The target is a bacteriocin-protection protein of the YdeI/OmpD-associated family: MTEKELKTFCPTSRQHWRKWLQEHHASQQSVWLIYYKKKSGRPTVGYSEAVDEALCFGWIDSQAKPIDEETYRQFFSRRKPRSTWSKVNKEKVARLIAEGLMTPAGLNCIDAAKSNGSWTILDEVEALLLPPDLEQALLQSPPAKSYFLSLSRSDKRNMLQWLVLAKRPATRQRRMAELVELAGQQLKPAQFRGRKKNAKPDAPA

The starting binder is a nanobody of 115 residues: QLQLVESGGGLVQAGGSMRLSCAASRNPQNYFIGWHRQAPGKQRELVAKIILYSSDVADSVKGRFTISRDNTKNTVYLQMNSLKVEDTAVYYCAAAESSTADLYWGQGTQVTVSS

In silico complex, binder last:
Amino acid sequence: MTEKELKTFCPTSRQHWRKWLQEHHASQQSVWLIYYKKKSGRPTVGYSEAVDEALCFGWIDSQAKPIDEETYRQFFSRRKPRSTWSKVNKEKVARLIAEGLMTPAGLNCIDAAKSNGSWTILDEVEALLLPPDLEQALLQSPPAKSYFLSLSRSDKRNMLQWLVLAKRPATRQRRMAELVELAGQQLKPAQFRGRKKNAKPDAPA
Amino acid sequence: QLQLVESGGGLVQAGGSMRLSCAASRNPQNYFIGWHRQAPGKQRELVAKIILYSSDVADSVKGRFTISRDNTKNTVYLQMNSLKVEDTAVYYCAAAESSTADLYWGQGTQVTVSS
Repeated sequence: MTEKELKTFCPTSRQHWRKWLQEHHASQQSVWLIYYKKKSGRPTVGYSEAVDEALCFGWIDSQAKPIDEETYRQFFSRRKPRSTWSKVNKEKVARLIAEGLMTPAGLNCIDAAKSNGSWTILDEVEALLLPPDLEQALLQSPPAKSYFLSLSRSDKRNMLQWLVLAKRPATRQRRMAELVELAGQQLKPAQFRGRKKNAKPDAPA
Repeated sequence: QLQLVESGGGLVQAGGSMRLSCAASRNPQNYFIGWHRQAPGKQRELVAKIILYSSDVADSVKGRFTISRDNTKNTVYLQMNSLKVEDTAVYYCAAAESSTADLYWGQGTQVTVSS
């Protein structure tokens, strides 16, 4: 739990927030944006507008927290180069690009994600496409293959994501070996064996 | 690669109407599409946008311009009514797709509104 002193900004409009980003997006790592709730009647920025402007400058929102009955705050920070891109955020940036609102900073984040693979890394996972190395490993173990194919969409997706997001080749190989060995025993890796609930597919980000 | 071709521009008297067309080389239904204009000596500005069934126009043209689409013809339209001399500009169609974030532009079509 960090008690780090918080930089805050309370914009009075979308344009006021955009101006802050124009001036500070490269020099600041993060900011807590303060909103007034609609019932207050005070000038503020809309949540959707604030997220849109952040994306224009290569920034991203996170969880909002209440302050009091008239205000709440939301954390905004620079998007990390290897963060994944949700379908929702891809749609937002396409709209912002078409509207002429994206800045070079925002476009550079997209270009970086395309260059390092983070832009598309989850596309095949969402389609449940098996990486070639996993497919080959499963072909060599018919019981493991049969078990893996019998899993729910949610289980398959989560296990594929776990494999695909391994950052080091050694980690990926260890995860693949664990997945295939356990599948041969009719088991999922331990982290996916919770209380055997029907896991929902991950929500779109 | 998506190609966009604008048509329908020309000369019109103030108070008149004109419809611009943006023909796309493939179905543009899932693209975010914007009409932009650039008057002499001015920066390009968005005047209308459409995605799926949601559309809007800029405040400066509200009540006068309408954007629509005909997906069977892969075409997006800009209906411009009650034209003013200040609407004189080159009008450009632009499209962006979420899967790539690529931006495509047409060549532009000139609209000239005479007094």

The site is mostly helical. The target offers a nonpolar surface that includes Ala94, Ile97, Ala98, Ile110 and Trp119, along with charged Glu91, Arg95, Glu99 and Lys114. The binder meets it with CDR3, Phe32 of CDR1, Lys49 of CDR2, and framework residues His36 and Leu46. Numbering is sequential along each chain and follows no antibody scheme.

Every structure and every effect on binding described here comes from computation rather than experiment. Each variant is compared with the parent sequence, meaning the best design so far.

## Ala101Leu

The binder's Ala101, in CDR3, rests against target Ile110 and Trp119. How does Ala101Leu look for binding?

Result: Poor; predicted binding deteriorates sharply, and the change is dropped. The variant cannot be placed reliably on the target, which suggests that leucine is too large for the space alanine fills.

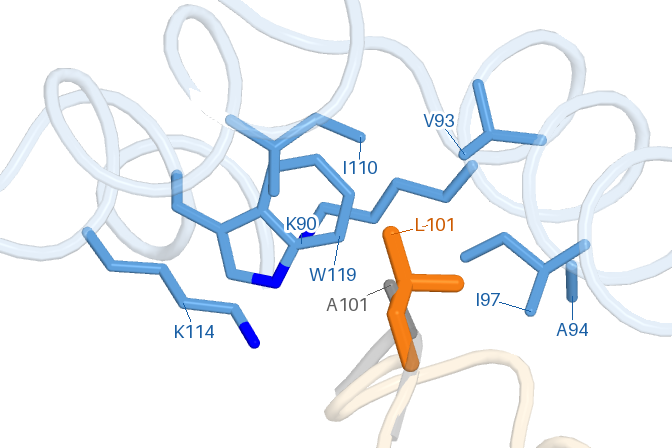
Ala101Leu, with the old side chain gray, the new one orange, and target residues including Ile110 and Trp119 blue. These views use one predicted model apiece and draw its polar contacts as dashes; the description keeps to bonds found in a majority of the models.

## Gln29Asn and Phe32His

In CDR1, Gln29 has no lasting contact with the target, while Phe32 lies against target Glu91, Ala94 and Arg95. What consequence do Gln29Asn and Phe32His have?

Result: Predicted binding becomes stronger, and this variant becomes the parent sequence. His32 still touches Ala94 and Arg95, and both it and binder Ser98 now hydrogen-bond to Glu91. These bonds may explain the gain, although Asn29, still without a steady contact, could contribute indirectly.

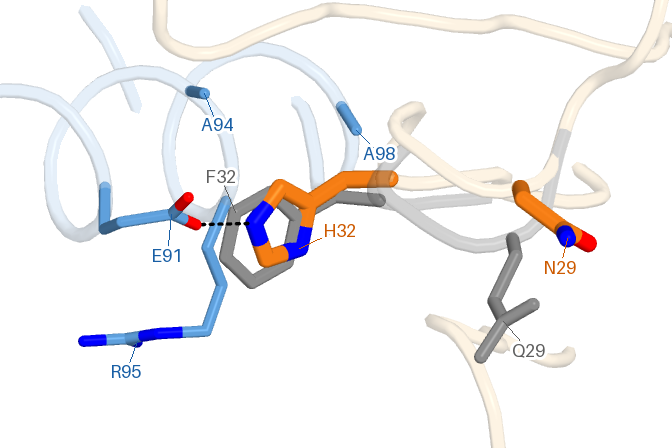
The Phe32His and Gln29Asn changes, with target Glu91, Ala94, Arg95 and Ala98.

## Ser98Arg and Ala101Leu

Ser98 in CDR3 touches target Lys90 and hydrogen-bonds to Glu91, while binder Ala101 meets Ile110 and Trp119. In what direction, if any, would Ser98Arg with Ala101Leu move binding?

Result: Steeply downward in the prediction, so neither change is kept. No dependable bound arrangement emerges. Ala101Leu does similar harm alone, so the effect of the arginine cannot be judged.

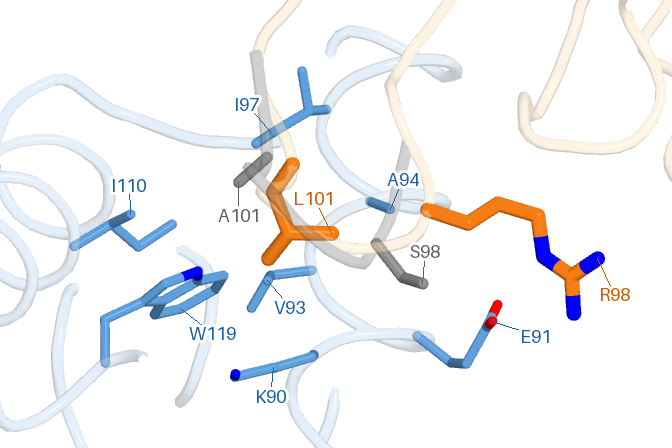
Ala101Leu and Ser98Arg laid onto the parent's pose, with target residues including Lys90, Glu91, Ile110 and Trp119.

## Thr100Ser and Leu103Trp

In CDR3, Thr100 makes a backbone hydrogen bond to target Lys114, and Leu103 leans on target Ile97. Suppose a colleague expects Thr100Ser with Leu103Trp to bind more poorly. Does the prediction agree?

Result: Yes, modelled binding is far weaker, and the parent sequence stays. Both contacts survive, and binder His32 gains packing against Glu91, but binder Ala96 loses target Ala98 and binder Ser98 loses Lys90. The bulky tryptophan may shift the loop, though these modest differences do not clearly explain so large a loss.

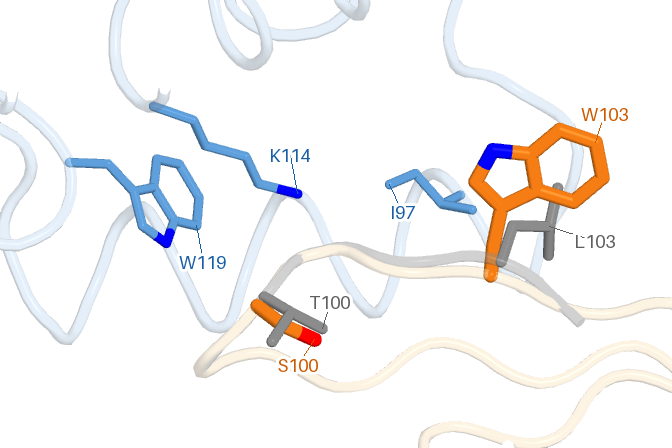
Thr100Ser and Leu103Trp, with target Ile97, Lys114 and Trp119.

## Ala96Phe and Ser98Glu

Ala96 in CDR3 nestles against target Ala94, Ile97 and Ala98, and binder Ser98 contacts Lys90 and Glu91. Frankly, is Ala96Phe with Ser98Glu bad news for binding?

Result: Yes, predicted binding suffers greatly, with no trustworthy pose, and both changes are discarded. Phenylalanine probably lacks room so close to the helix, and glutamate may be repelled by target Glu91.

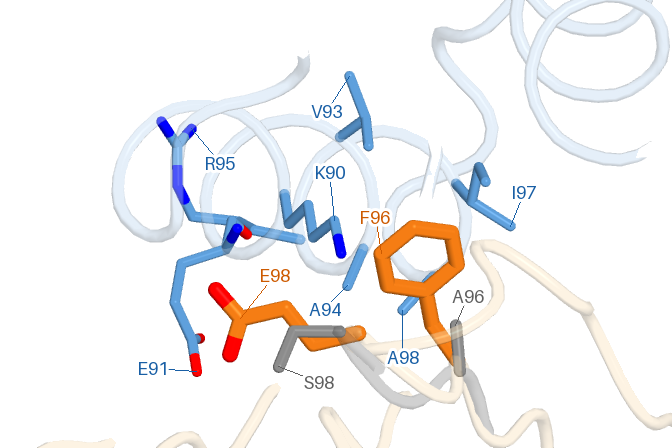
Ser98Glu and Ala96Phe laid onto the parent's pose, with target residues including Glu91, Ala94, Ile97 and Ala98.

## His32Trp, Ala96Tyr and Ser98Tyr

The binder's His32 and Ser98 both hydrogen-bond to target Glu91, and its Ala96 sits against the same helix. Does a variant with His32Trp, Ala96Tyr and Ser98Tyr show enhanced affinity?

Result: No, computed affinity is greatly diminished, and the parent sequence stands. The binder finds no convincing placement. Three enlarged side chains plausibly overcrowd the helix face, but none can be singled out.

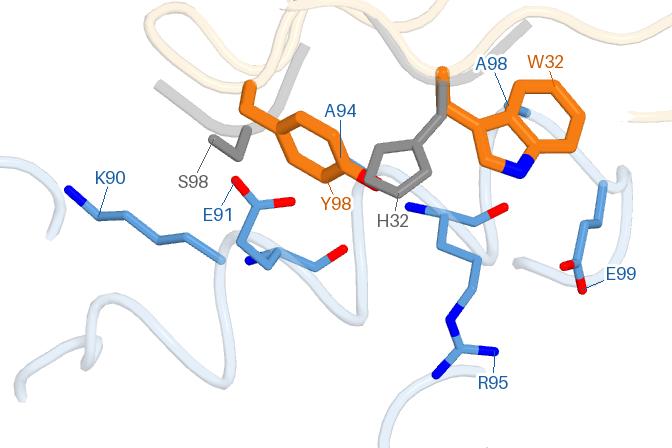
Ser98Tyr and His32Trp laid onto the parent's pose, with target residues including Lys90, Glu91 and Arg95.

## Glu97His

Glu97 in CDR3 only grazes target Ala94. How does Glu97His look for binding?

Result: Promising; predicted binding improves, and His97 is carried forward. It too only grazes Ala94, while binder Ser98 loses its packing against Lys90 and Glu91, and binder Ala101 loses Ile110. The contacts do not explain the gain. Removing a negative charge near the target's acidic residues is one possible reason.

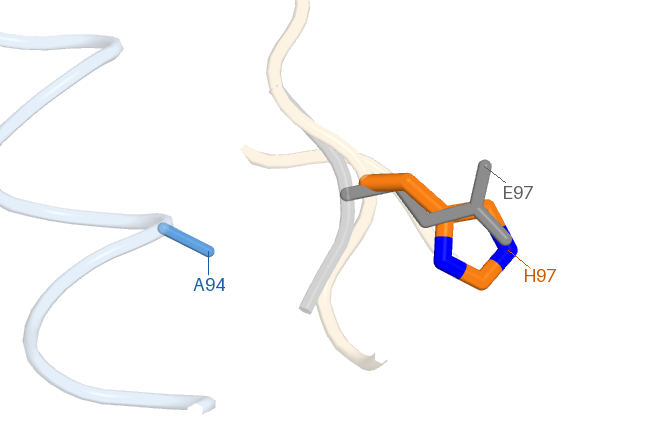
Glu97His, with target Ala94.

## His32Phe, Ile51Asn and Leu103Tyr

The binder's His32 hydrogen-bonds to target Glu91 and touches Ala94 and Arg95. Its Ile51, in CDR2, has no steady contact, and its Leu103 meets target Ile97. What consequence do His32Phe, Ile51Asn and Leu103Tyr have together?

Result: Modelled binding becomes stronger, and all three enter the parent sequence. The restored Phe32 covers the same residues without the hydrogen bond, Asn51 stays out of steady contact, and binder Ala96 loses target Ala98. Tyr103 reaches target Leu107 as well as Ile97. That wider nonpolar contact is a plausible source of the gain, though no variant isolates it.

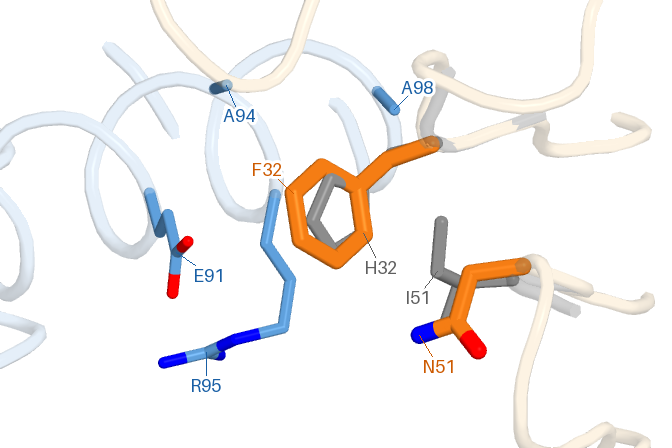
The His32Phe and Ile51Asn changes, with target Glu91, Ala94, Arg95 and Ala98.

## Val57Tyr, Ser98Ile and Asp102Pro

Val57 in CDR2 makes no consistent contact. In CDR3, Ser98 now just skims target Lys90, Glu91 and Ala94, and Asp102 forms a salt bridge with target Lys114. Which way, if any, would Val57Tyr, Ser98Ile and Asp102Pro move binding?

Result: Far downward, as computed, and none is kept. The bound arrangement is uncertain. Proline is a natural suspect, since it cannot form the salt bridge and it restricts the backbone.

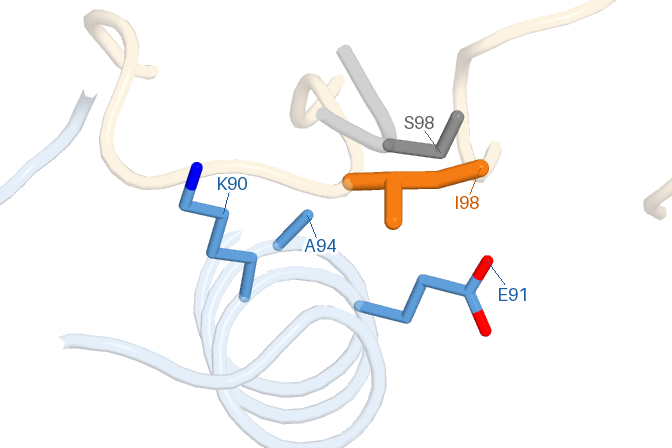
Ser98Ile laid onto the parent's pose, with target Lys90, Glu91 and Ala94.

## Ala94Tyr, Ser99Trp and Thr100Trp

The binder's own Ala94, in CDR3, lightly touches target Ala98. Its Ser99 and Thr100 make backbone hydrogen bonds to target Trp119 and Lys114, respectively. Do Ala94Tyr, Ser99Trp and Thr100Trp spell trouble?

Result: Yes, predicted binding suffers badly, and the variant is set aside without a reliable pose. Backbone hydrogen bonds require a close approach, which these large rings may prevent.

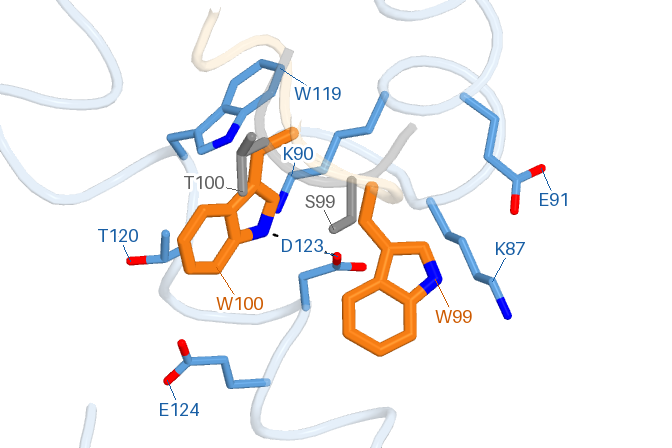
Ser99Trp and Thr100Trp, with target residues including Lys90, Trp119 and Asp123.

## Lys49Leu and Ser98Asp

The binder's Lys49 lies against target Glu99 and forms a salt bridge with it, while binder Ser98 skims the helix. Does Lys49Leu with Ser98Asp enhance affinity?

Result: No, expected affinity is comparable, so the parent sequence stays. Leu49 gives up the salt bridge but packs against target Arg95, Ala98 and Glu99, and Asp98 remains as peripheral as the serine. The added packing may offset the lost charge pair.

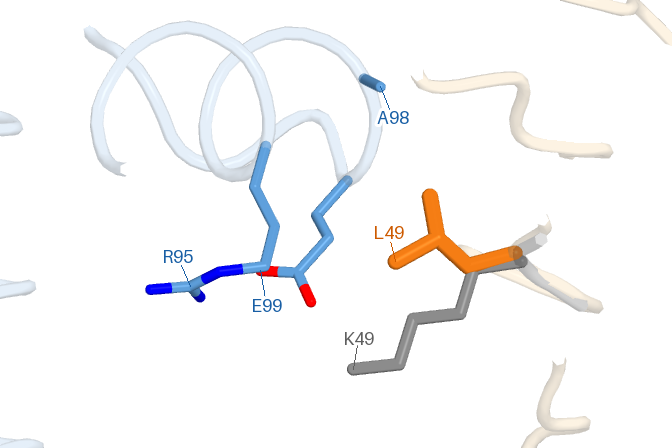
Lys49Leu, with target Arg95, Ala98 and Glu99.

## Phe32Leu and Ser99Asp

The binder's Phe32 covers target Glu91, Ala94 and Arg95, and its Ser99 has a backbone hydrogen bond to Trp119. Is it true, as a colleague might suppose, that Phe32Leu with Ser99Asp weakens binding?

Result: Yes, by a wide predicted margin, and both are dropped. Leu32 meets target Arg95 and Ala98 but leaves Glu91 and Ala94. Asp99 loses the hydrogen bond and merely brushes Lys90 and Trp119. Binder Ala96 regains Ala98, while binder Lys49 loses its packing against Glu99. Either the missing ring or the missing bond could be responsible.

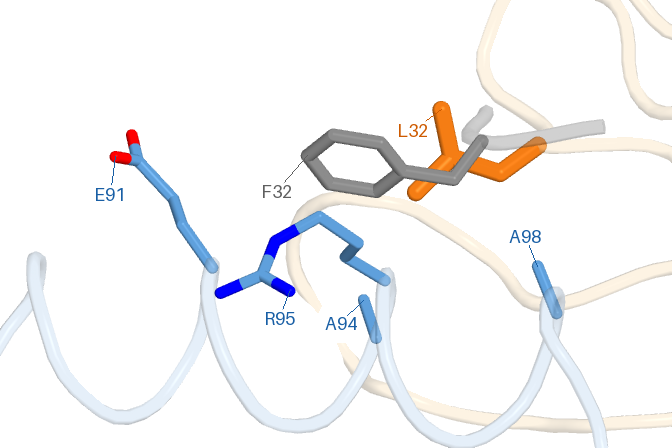
Phe32Leu, with target Glu91, Ala94, Arg95 and Ala98.

## Phe32Ile and Ser99Val

Again, binder Phe32 starts against the target helix and binder Ser99 bonded to Trp119. How do Phe32Ile and Ser99Val look for binding?

Result: Poor; computed binding deteriorates, though less than with the previous pair, and neither is kept. Ile32 touches target Ala94, Arg95 and Ala98 but misses Glu91, Val99 loses the backbone bond, and binder Ala96 regains Ala98. Retaining contact with target Ala94 may soften the loss.

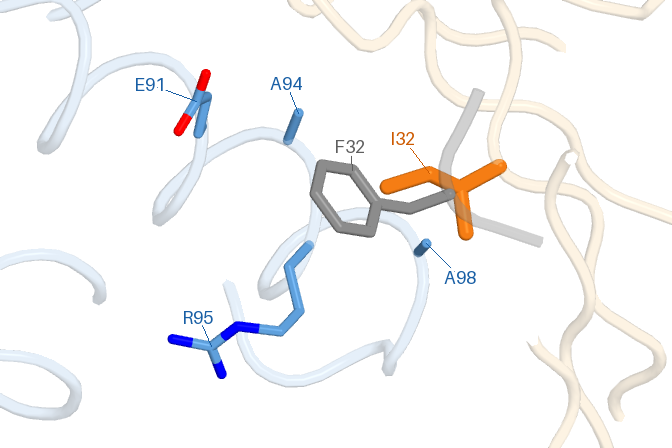
Phe32Ile, with target Glu91, Ala94, Arg95 and Ala98.

## Ala96Met, Ser99Trp and Asp102Gln

In CDR3, Ala96 touches target Ala94 and Ile97, Ser99 bonds to target Trp119, and Asp102 pairs with target Lys114. What follows from Ala96Met, Ser99Trp and Asp102Gln?

Result: Predicted binding becomes much weaker, and the parent sequence remains. With no credible pose to inspect, crowding at the two small positions and loss of the negative charge are both reasonable explanations.

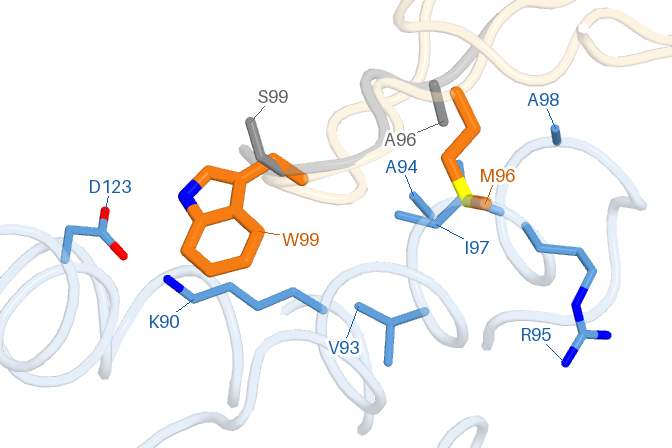
Ser99Trp and Ala96Met laid onto the parent's pose, with target residues including Lys90, Ala94 and Ile97.

## Ala94Val and Thr100Ala

The binder's Ala94 just reaches target Ala98, and its Thr100 makes the backbone bond to Lys114. In what direction, if any, would Ala94Val with Thr100Ala move binding?

Result: Sharply downward in the model, so both are discarded. Val94 packs against Ala98, but Ala100 loses the bond and only brushes target Trp119. Since serine preserves that bond in an earlier variant, a hydroxyl here may help shape the loop, although valine could also be at fault.

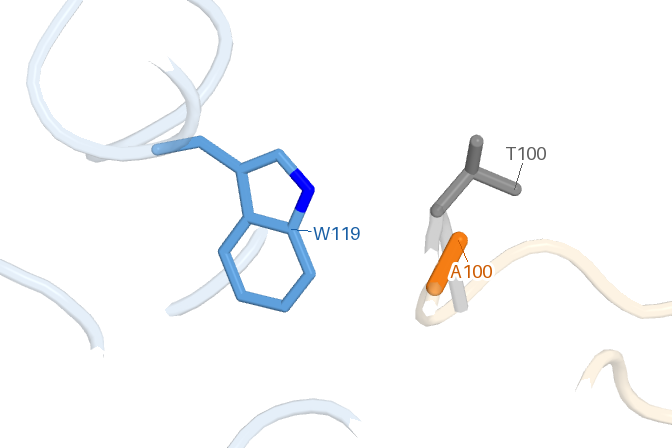
Thr100Ala, with target Trp119.

## Asp102Pro

The binder's Asp102 pairs its negative charge with target Lys114. Would a colleague's hunch that Asp102Pro alone weakens binding hold up?

Result: Yes, predicted binding is far weaker, no dependable pose emerges, and Asp102 stays. This change could by itself account for the earlier loss alongside Val57Tyr and Ser98Ile. Whether the lost charge or the constrained backbone matters more remains open.

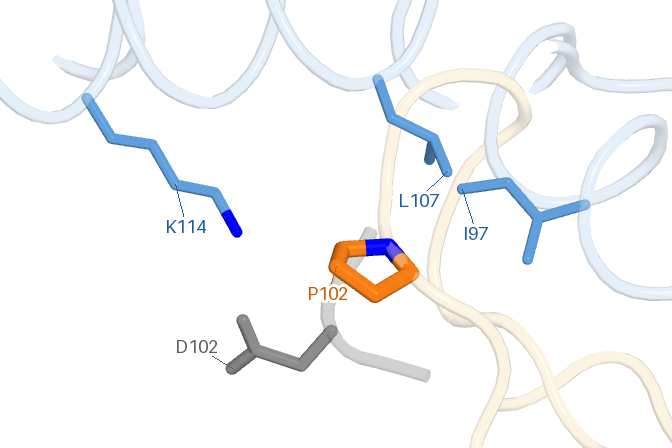
Asp102Pro laid onto the parent's pose, with target Ile97, Leu107 and Lys114.

## Phe32Arg

The ring of binder Phe32 spans target Glu91, Ala94 and Arg95. Is Phe32Arg bad news for binding?

Result: Yes, modelled binding suffers heavily, and Phe32 is retained. Arg32 touches Ala94 and Arg95 but neither packs against Glu91 nor forms a salt bridge with it. A flexible, positive side chain beside Arg95 probably suits this surface less well than the flat ring of phenylalanine or histidine.

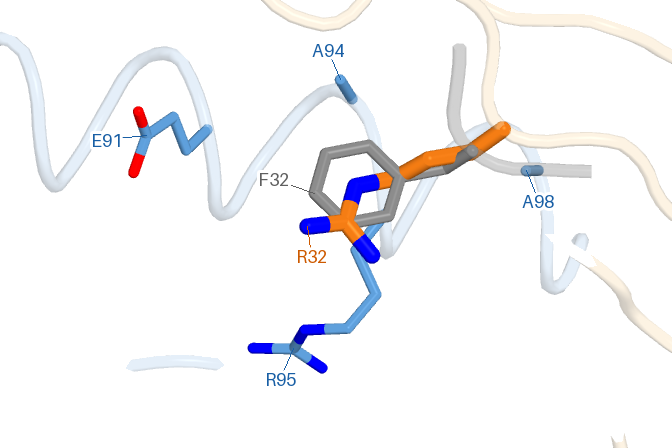
Phe32Arg, with target Glu91, Ala94, Arg95 and Ala98.

## Lys49Tyr

The binder's Lys49 holds target Glu99 through packing and a salt bridge. Does the Lys49Tyr variant show enhanced affinity?

Result: No, predicted affinity is diminished, and Lys49 stays. Tyr49 hardly reaches Glu99. Unlike leucine, it seems to surrender the salt bridge without gaining packing in return.

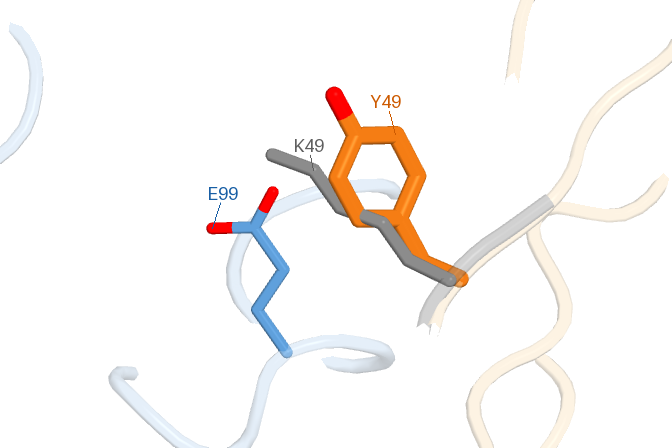
Lys49Tyr, with target Glu99.

## What the predictions favor

The best design carries Gln29Asn, Ile51Asn, Glu97His and Leu103Tyr: QLQLVESGGGLVQAGGSMRLSCAASRNPNNYFIGWHRQAPGKQRELVAKINLYSSDVADSVKGRFTISRDNTKNTVYLQMNSLKVEDTAVYYCAAAHSSTADYYWGQGTQVTVSS

Its interface is modelled with confidence, and its predicted binding is far better than that of the start.

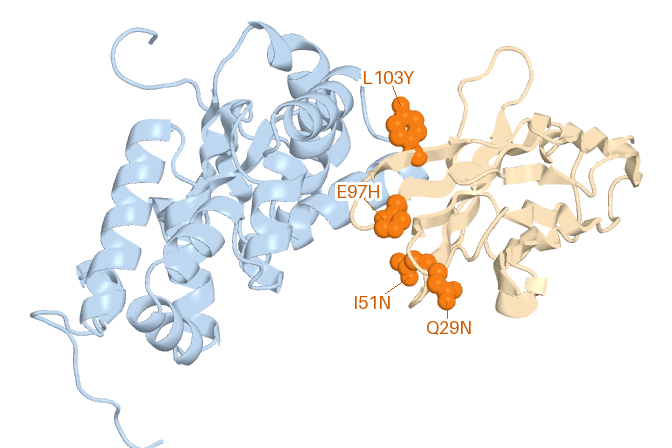
The whole final complex, with the target pale blue, the binder pale orange, and side chains that differ from the start as orange spheres.

Against this target, the predictions favor a compact CDR3 that lies close to the helices. In the binder, that means alanine at 96 against target Ala94 and Ile97, and alanine at 101 against Ile110 and Trp119. Small, polar Ser99 and Thr100 supply backbone hydrogen bonds to target Trp119 and Lys114, and acidic Asp102 pairs with that lysine. Histidine is preferred to glutamate at binder position 97, and the best design has tyrosine at 103, spanning target Ile97 and Leu107.

Outside CDR3, the predictions favor a medium-sized flat ring at binder position 32, over target Glu91, Ala94 and Arg95. Target Glu99 is met by the binder's His36 and Leu46, which no variant tests, and by Lys49, where leucine appears tolerable and tyrosine less so.

The changes to avoid, each predicted to be very costly alone, are leucine at binder position 101, proline at 102 and arginine at 32. Combinations that load the small CDR3 positions with bulky side chains, or that lose the loop's backbone hydrogen bonds, are also consistently disfavored.